# A nanobody against the helical face of an archaeal DNA-binding protein

A tyrosine sits on one helix of a double-stranded DNA-binding protein from a Thermoprotei archaeon, offering a partner both an aromatic ring and a hydroxyl group. Around it lie leucines, isoleucines and a scattering of polar side chains. Here we follow a nanobody aimed at that surface.

Target sequence: MSEDKSLELLRKKKLLELQMKLLEKQLREKEPKISPKKILESVLTPKAKEILREARRQYPEATERVIEILANYVVEKGIKKIDGVTLYNIFLNLGLPVRIETKIVYKSRGEVKSIRELLKNKED

Starting nanobody: EVQLVESGGGLVQAGGSLGLSCSASGLIAFLLYVGWYRQAPGKQREFVARINALGSIQYADTVKGRFTISRDNAKNTVYLQMNSLKPEDTAVYYCSSLDFPLEEYWGQGTLVTVSS

Co-folded model of the target and the binder:
């Protein structure tokens, strides 16, 4: 093997080592011990989970993007609780108003209440 | 501590261009939306442009086609490129953000003057 080919082989080996080291770092960063989506699910109240289920039905593709964004936000900011009113307003401000059945409002004491007030009261 | 800081304001001739930027410090994440408002002397503050976390963009009709909003999430910064400026674009431009859960933040503003 010529000296030029030995040097080229050494450079290729060094490059491969660097590429493997970078790949290992990227894999380690993408494999958290606790998934952000599981942490998000753990901070959602029962009413918030209902809102999320309806959002997935009405806006399936956009809701998966919102879930990814929100899960990372919850981990980064240390959010401990997201109730139904908060989640509803997050979707609303992102241009994805989640429709809620009016019969649920009518059944709740025969009074017309805002969806925000009804969801807040039921989260208790 | 937690601040929105605008930069890039100044004096420019009509027909010219100017780029504004807004940087967030502290815990502001631009989760819901971030955008620009402006207020000319003696007028009410008006909406200019905004971008939300899903990348949806809105412009006021008075600036559509001339202004472009964009953001760099890695730098936590939003930009407003203003082209074909007119004297009526003269105003103090404010950066504003709505973050989680419904926290509103405002910058101190940067003056843009467009001369004839």
């Amino acid at each position: 093997m010529s000296e030029d080919k030995s040097l080229e082989l050494l450079r290729k080996k060094k490059l491969l080592e660097l590429q493997m080291k970078l790949l290992e770092k990227q894999l380690r960063e993408k494999e958290p011990k606790i998934s952000p989506k599981k942490i998000l699910e753990s901070v959602l109240t029962p009413k918030a989970k209902e809102i999320l289920r309806e959002a997935r039905r009405q806006y399936p593709e956009a809701t998966e993007r919102v879930i990814e964004i929100l899960a990372n936000y919850v981990v980064e900011k240390g959010i401990k609780k997201i109730d139904g009113v908060t989640l509803y307003n997050i979707f609303l401000n992102l241009g994805l108003p989640v429709r809620i059945e009016t019969k649920i409002v009518y059944k709740s004491r025969g009074e017309v209440k805002s969806i925000r007030e009804l969801l807040k009261n039921k989260e208790d | 501590e937690v601040q929105l800081v605008e930069s890039g304001g100044g004096l420019v001739q009509a027909g010219g261009s100017l780029g504004l930027s807004c940087s967030a410090s502290g815990l502001i994440a631009f989760l819901l939306y971030v955008g620009w408002y402006r207020q000319a002397p003696g007028k009410q503050r008006e909406f200019v442009a905004r971008i939300n976390a899903l990348g949806s963009i809105q412009y006021a009709d008075t600036v559509k086609g001339r202004f472009t909003i964009s953001r760099d999430n890695a730098k936590n910064t939003v930009y407003l490129q203003m082209n074909s400026l007119k004297p009526e674009d003269t105003a103090v431009y404010y950066c504003s953000s709505l973050d989680f859960p419904l926290e509103e933040y405002w910058g101190q503003g940067t003056l843009v003057t467009v001369s004839s």

Every structure and binding outcome below comes from a computer prediction, and none has been measured in an assay. Each variant is built on, and compared with, the best design so far, called the reference. Numbering runs sequentially along each chain, without an antibody numbering scheme. Residues numbered 62 to 96 below are the target's, and all others are the binder's.

## The binding loops and the target's helices

We begin with N52V+L98S+F100M. In CDR2, N52 rests against target L94 and hydrogen-bonds to its backbone. In CDR3, L98 meets target N93, while F100 lies against Y73, I79, I82 and I90. Relative to the start, these changes are predicted to strongly disfavor complex formation. No reliable pose emerges, perhaps because a hydrogen bond and nonpolar bulk are removed together.

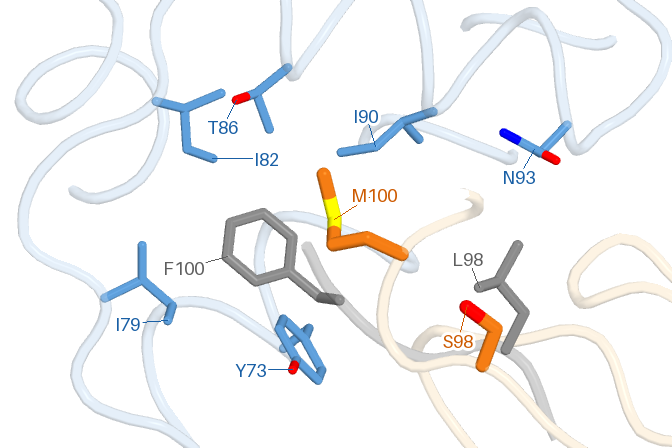
F100M and L98S laid onto the earlier pose near Y73, I90 and N93, with old side chains in gray, new ones in orange and target residues in blue. The close-ups each come from a single predicted structure, whose polar contacts are dashed; the text goes by what most predictions agree on, which may be fewer bonds.

F30H+L32I alters CDR1, where F30 has no steady partner and L32 touches target I90 and L94. Predicted binding is better, and this becomes the reference. H30 hydrogen-bonds to E76, and I32 adds N93 to its neighbors. Elsewhere, D99 gains a salt bridge to K77 and L102 settles against T86 and I90, so the benefit may be spread across loops.

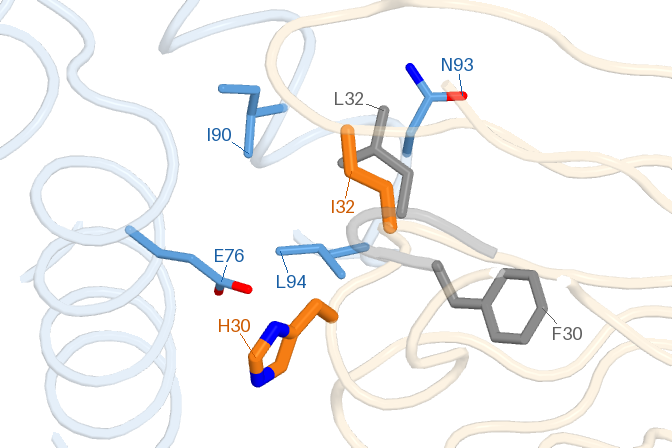
L32I and F30H with target E76, I90, N93 and L94.

## CDR3 and CDR2, from Y73 to L94

Next is L98Q+F100R. L98 meets target N93, and F100 now nestles among I69, L70, Y73 and I90, its backbone hydrogen-bonded to Y73. The predicted verdict is strongly destabilizing. The binder finds no dependable position, plausibly because arginine brings a charge into a greasy hollow.

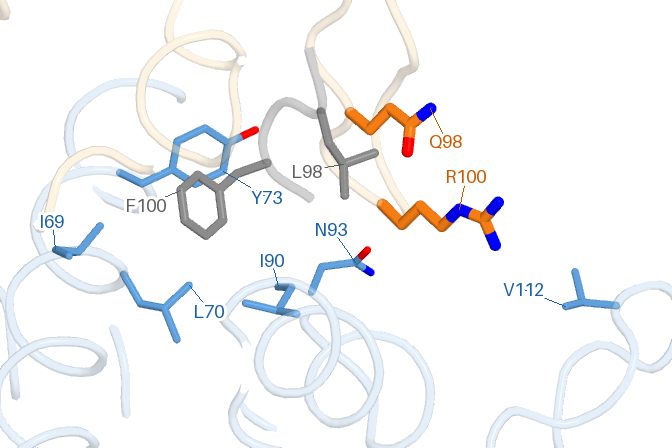
F100R and L98Q on the earlier pose, near target I69, Y73, I90 and N93.

L54T+F100M+L102I changes that same ring and two leucines. L54 covers target R65, V66, L94 and L96, with a backbone hydrogen bond to R65, while L102 covers T86, N89 and I90. The modelled complex shows severely impaired binding and no settled arrangement. These substitutions are fairly mild, which suggests that shape matters as well as greasiness.

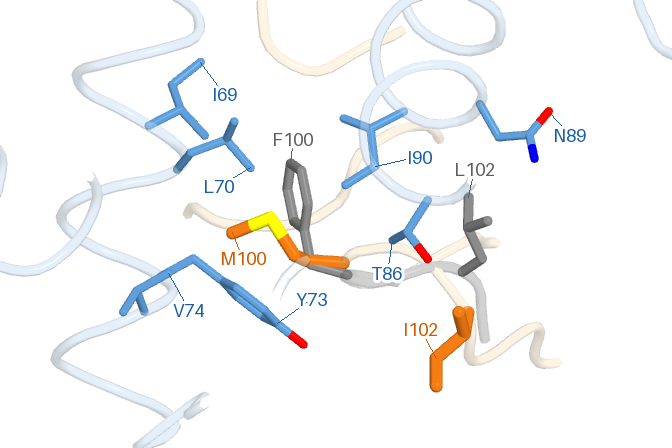
F100M and L102I on the earlier pose, near target L70, Y73, T86 and I90.

N52D+D99L replaces the asparagine bonded to target L94 and the aspartate paired with K77. The binder's predicted grip loosens greatly. D52 still touches L94, but the hydrogen bond is gone, as expected if it needs asparagine's donor group. L99 has no steady partner, and L54 loses L96, although H30 gains Y73.

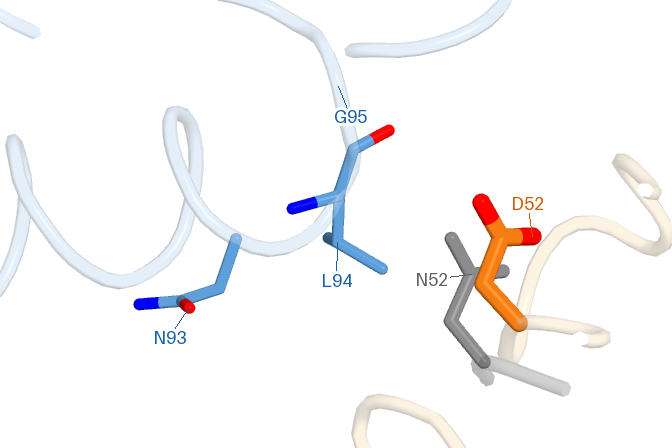
N52D with target N93, L94 and G95.

N52V+L102Q again swaps the L94 partner, along with the leucine over target T86, N89 and I90. The pair seems to strongly disfavor the modelled complex, leaving no trustworthy pose. Valine's side chain cannot hydrogen-bond, and glutamine may be too polar for I90.

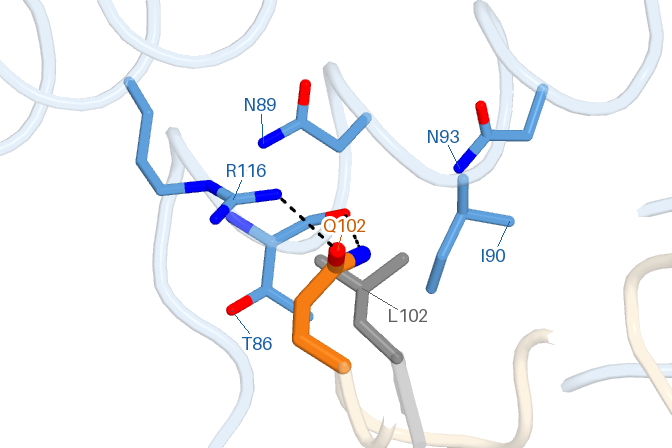
L102Q with target T86, N89, I90 and N93.

L54I+D99P changes the leucine beside target R65 and V66 and the aspartate facing K77. Binding is predicted to be much worse, with the placement uncertain. Isoleucine branches closer to the backbone, while proline removes a charge and constrains the loop. Either could be responsible.

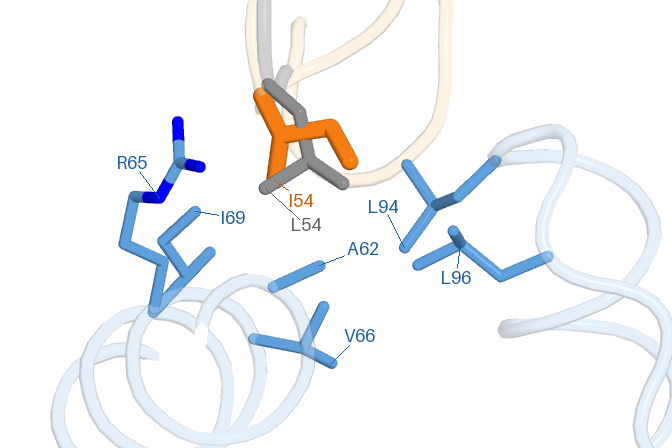
L54I with target R65, V66, L94 and L96.

N52F+D99Q+F100W puts larger side chains at the L94 hydrogen bond, the K77 salt bridge and the hollow beside Y73. The computed effect is heavily destabilizing, and no clear pose forms. Crowding is one possibility, on top of the lost polar pairings.

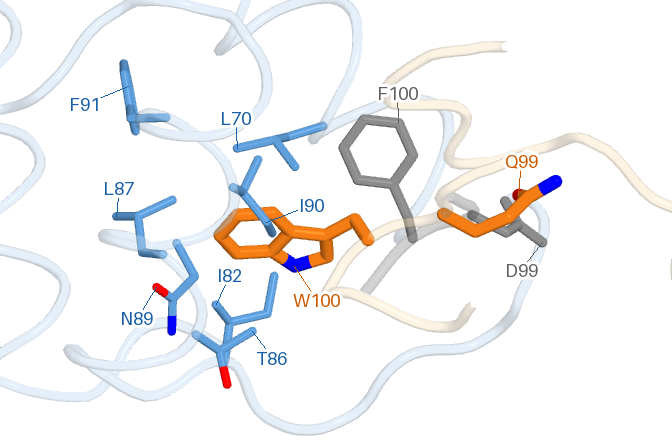
F100W and D99Q on the earlier pose, near target L70, T86 and I90.

N52G+F100R removes the side chain at target L94 and replaces the ring beside Y73. Predicted binding is badly impaired, with no convincing docking. Glycine leaves nothing to reach L94, and arginine again seems a poor match for nonpolar neighbors.

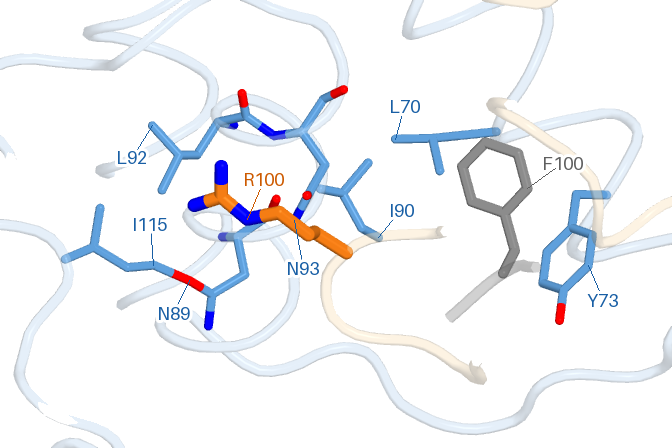
F100R on the earlier pose, near target L70, Y73 and I90.

N52I+L98S+F100V revisits the partners of target L94, N93 and the hollow. The modelled grip is far looser and the pose unresolved. Isoleucine cannot supply the amide's hydrogen bond, and serine and valine probably leave space unfilled.

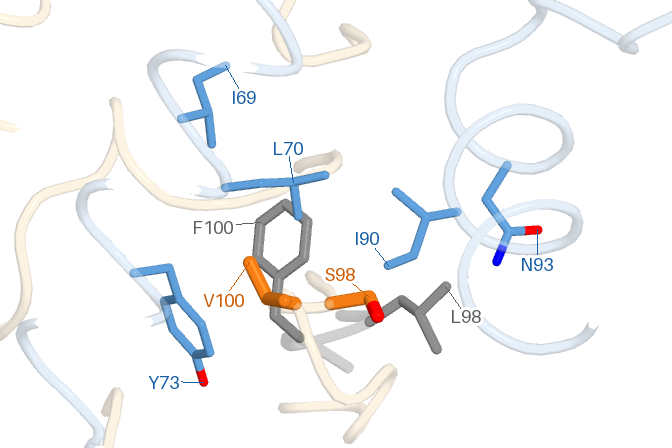
F100V and L98S on the earlier pose, near target I69, Y73, I90 and N93.

## Around the tyrosine

F100L+P101V+L102D changes three consecutive residues: F100 in the hollow, P101 grazing target Y73, T86 and I90, and L102 over T86, N89 and I90. This is predicted to disfavor complex formation. L100 keeps L70, Y73 and I90 but misses I69, while V101 and D102 only brush the target. H30 gains some packing, but the K77 salt bridge and Y33's contact with N93 disappear. Thinner nonpolar coverage may explain the decline.

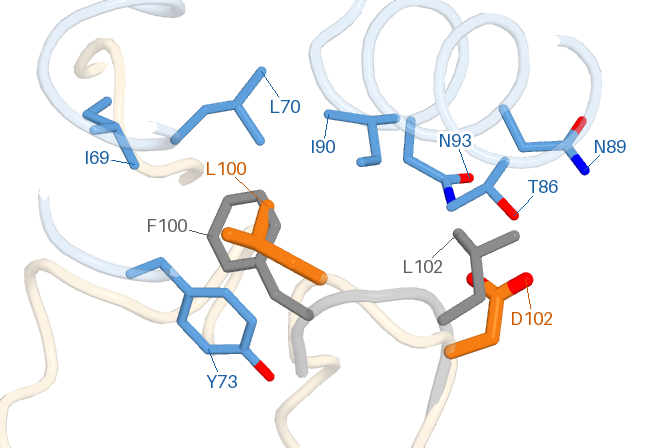
F100L and L102D with target I69, Y73, N89 and I90.

Y33N+P101D+E103Q takes the tyrosine resting on target N93, the same grazing proline, and a glutamate without a steady partner. Predicted binding is much better, giving a new reference. D101 lies against Y73 and hydrogen-bonds to it, and H30 now leans on Y73 and E76. N33 only skims N93, and Q103 remains unengaged.

Closer engagement of Y73 may help, but the contacts hardly explain so large a gain. The K77 salt bridge, F100's backbone hydrogen bond and L102's contact with I90 are all lost.

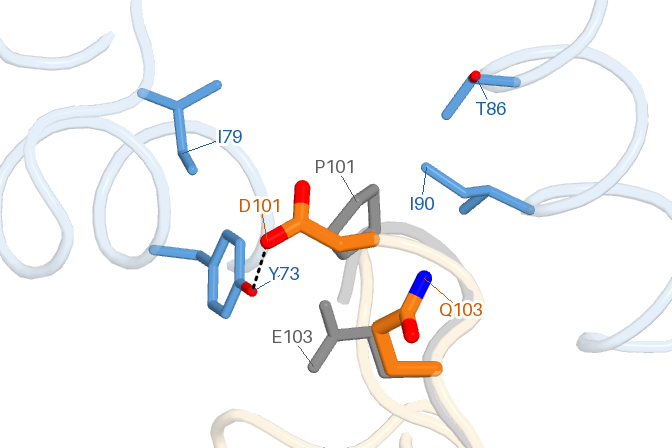
P101D and E103Q with target Y73, I79, T86 and I90.

## CDR1 and its neighbors along the helices

In L27N+I32E+N52M, the outgoing L27 brushes target E76, I32 lies across I90, N93 and L94, and N52 bonds to L94. The prediction is strongly destabilizing, without a credible pose. Glutamate against two nonpolar residues is a likely cost, as is losing the amide.

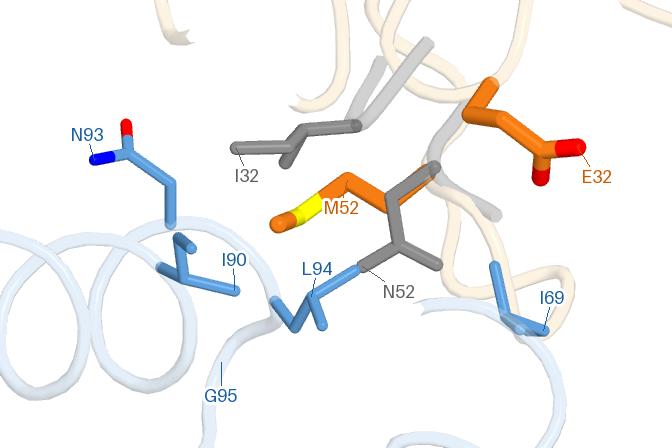
I32E and N52M on the earlier pose, near target I90, N93 and L94.

L27F+D99E+D101L changes L27 at the edge of target E76, D99 at the edge of Y73, and D101, which hydrogen-bonds to Y73. The modelled complex shows impaired binding. Yet E99 bonds to Y73 and pairs with K77, L101 touches Y73 and I79, and F27 still brushes E76. Losing the hydrogen bond from position 101 may outweigh these additions, though the contacts give no clear answer.

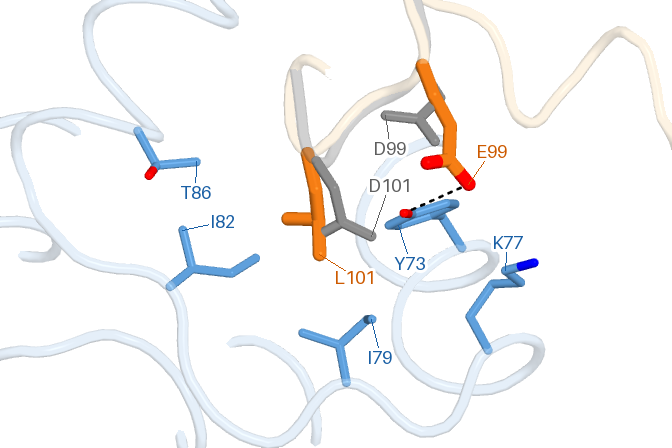
D101L and D99E with target Y73, K77 and I79.

H30F+A53V+D101S replaces H30, which touches target Y73 and bonds to E76, A53, which skims R65, I69 and L94, and D101, bonded to Y73. The predicted grip tightens, and this variant becomes the reference. The restored F30 spreads over N72, Y73 and E76, and V53 rests on I69. S101 hydrogen-bonds to Y73 through both backbone and side chain. Broader packing and a snug polar fit plausibly share the credit.

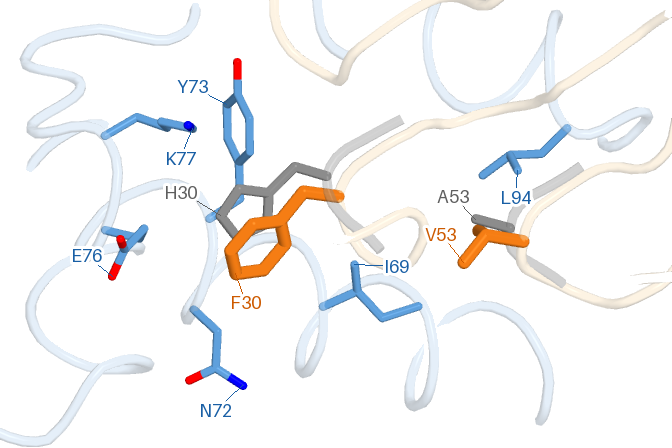
H30F and A53V with target I69, N72, Y73 and E76.

F30H+V53I+F100L alters the ring over target N72, Y73 and E76, the valine on I69, and the ring in the hollow. The changes are predicted to disfavor the complex. H30 regains the E76 hydrogen bond but loses N72, I53 stays on I69, and L100 keeps only L70 and Y73. Leucine again appears to fill the hollow less fully.

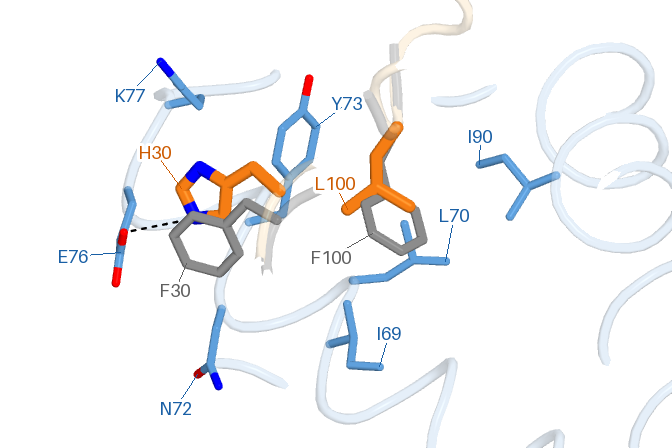
F100L and F30H with target I69, N72, Y73, E76 and I90.

## Across the interface, from N93 to R65

L98P+F100K+L102I changes the CDR3 partners of target N93, the hollow, and T86, N89 and I90. Computed binding is much worse, and the binder has no well-defined placement. Lysine would carry a charge into nonpolar surroundings, and proline may distort the loop.

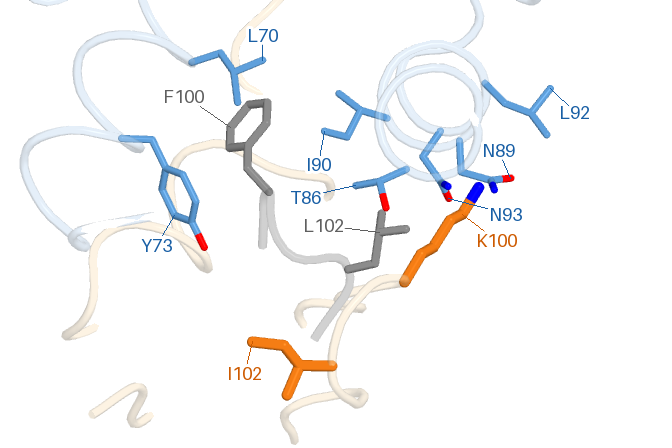
L102I and F100K on the earlier pose, near target L70, Y73, N89 and I90.

F30N+N33A+V53I replaces the ring spanning target N72, Y73 and E76, the asparagine skimming N93, and the valine on I69. The predicted result is destabilizing. N30 reaches only Y73, A33 has no steady partner, and I53 keeps I69. S101 also loses its backbone hydrogen bond, so the smaller residue at 30 may leave the tyrosine less well held.

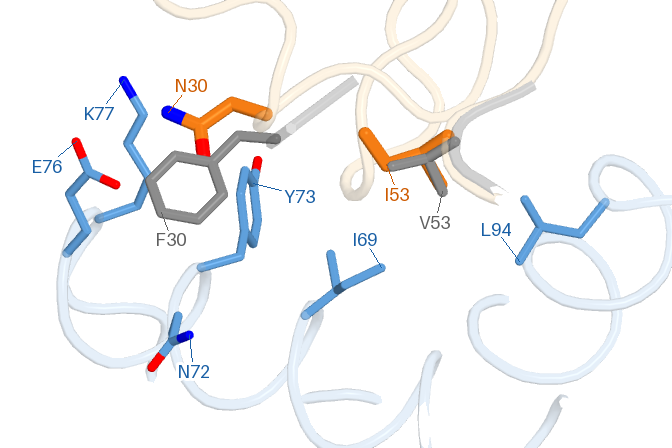
F30N and V53I with target I69, N72, Y73 and E76.

L54T+L98P changes the leucine against target R65, V66 and L94 and the one against N93. Predicted binding is severely impaired, with no reliable pose. Both replacements have a shorter reach, which probably costs packing at two separate spots.

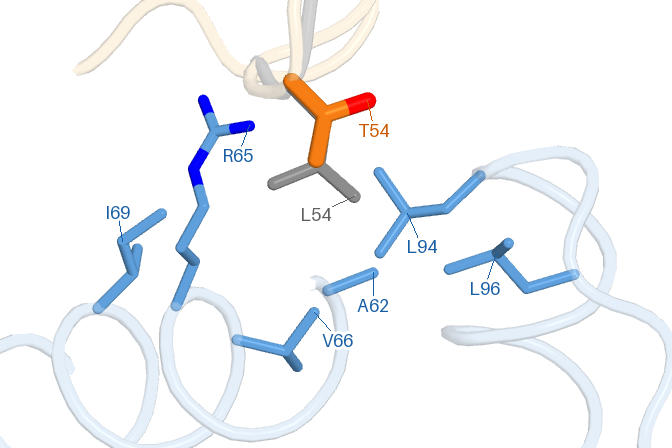
L54T on the earlier pose, near target R65, V66 and L94.

## What this surface wants

The best design is the H30F+A53V+D101S variant, with a confidently modelled interface and far better predicted binding than the start. It carries L32I+Y33N+A53V+P101S+E103Q, with position 30 back at phenylalanine.

Final nanobody: EVQLVESGGGLVQAGGSLGLSCSASGLIAFLINVGWYRQAPGKQREFVARINVLGSIQYADTVKGRFTISRDNAKNTVYLQMNSLKPEDTAVYYCSSLDFSLQEYWGQGTLVTVSS

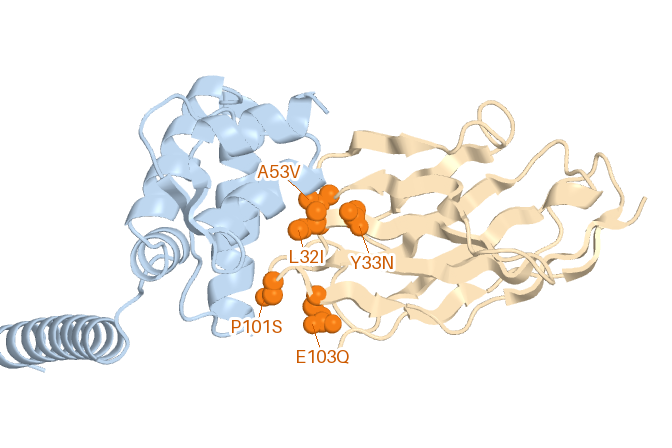
The final complex, with the target in pale blue, the binder in pale orange and side chains that differ from the start as orange spheres.

Every variant combines changes, so preferences at single positions are inferences. The predictions favor surrounding target Y73 with phenylalanine at binder position 100 in the I69, L70 and I90 hollow, another phenylalanine at 30 along N72 and E76, and a small hydrogen-bonding residue such as serine at 101.

They also favor asparagine at 52 for the backbone of target L94, since every variant replacing it fares far worse. Aliphatic side chains complete the fit: I32 across I90 and L94, V53 on I69, L54 by R65 and V66, L98 at N93, and L102 over T86, N89 and I90.

The predictions argue against charges at 32, 100 or 102, proline at 98 or 99, and assuming that isoleucine can stand in for leucine at 54 or 102. A salt bridge to target K77 appears optional, and seems a poor trade for a close fit around the tyrosine.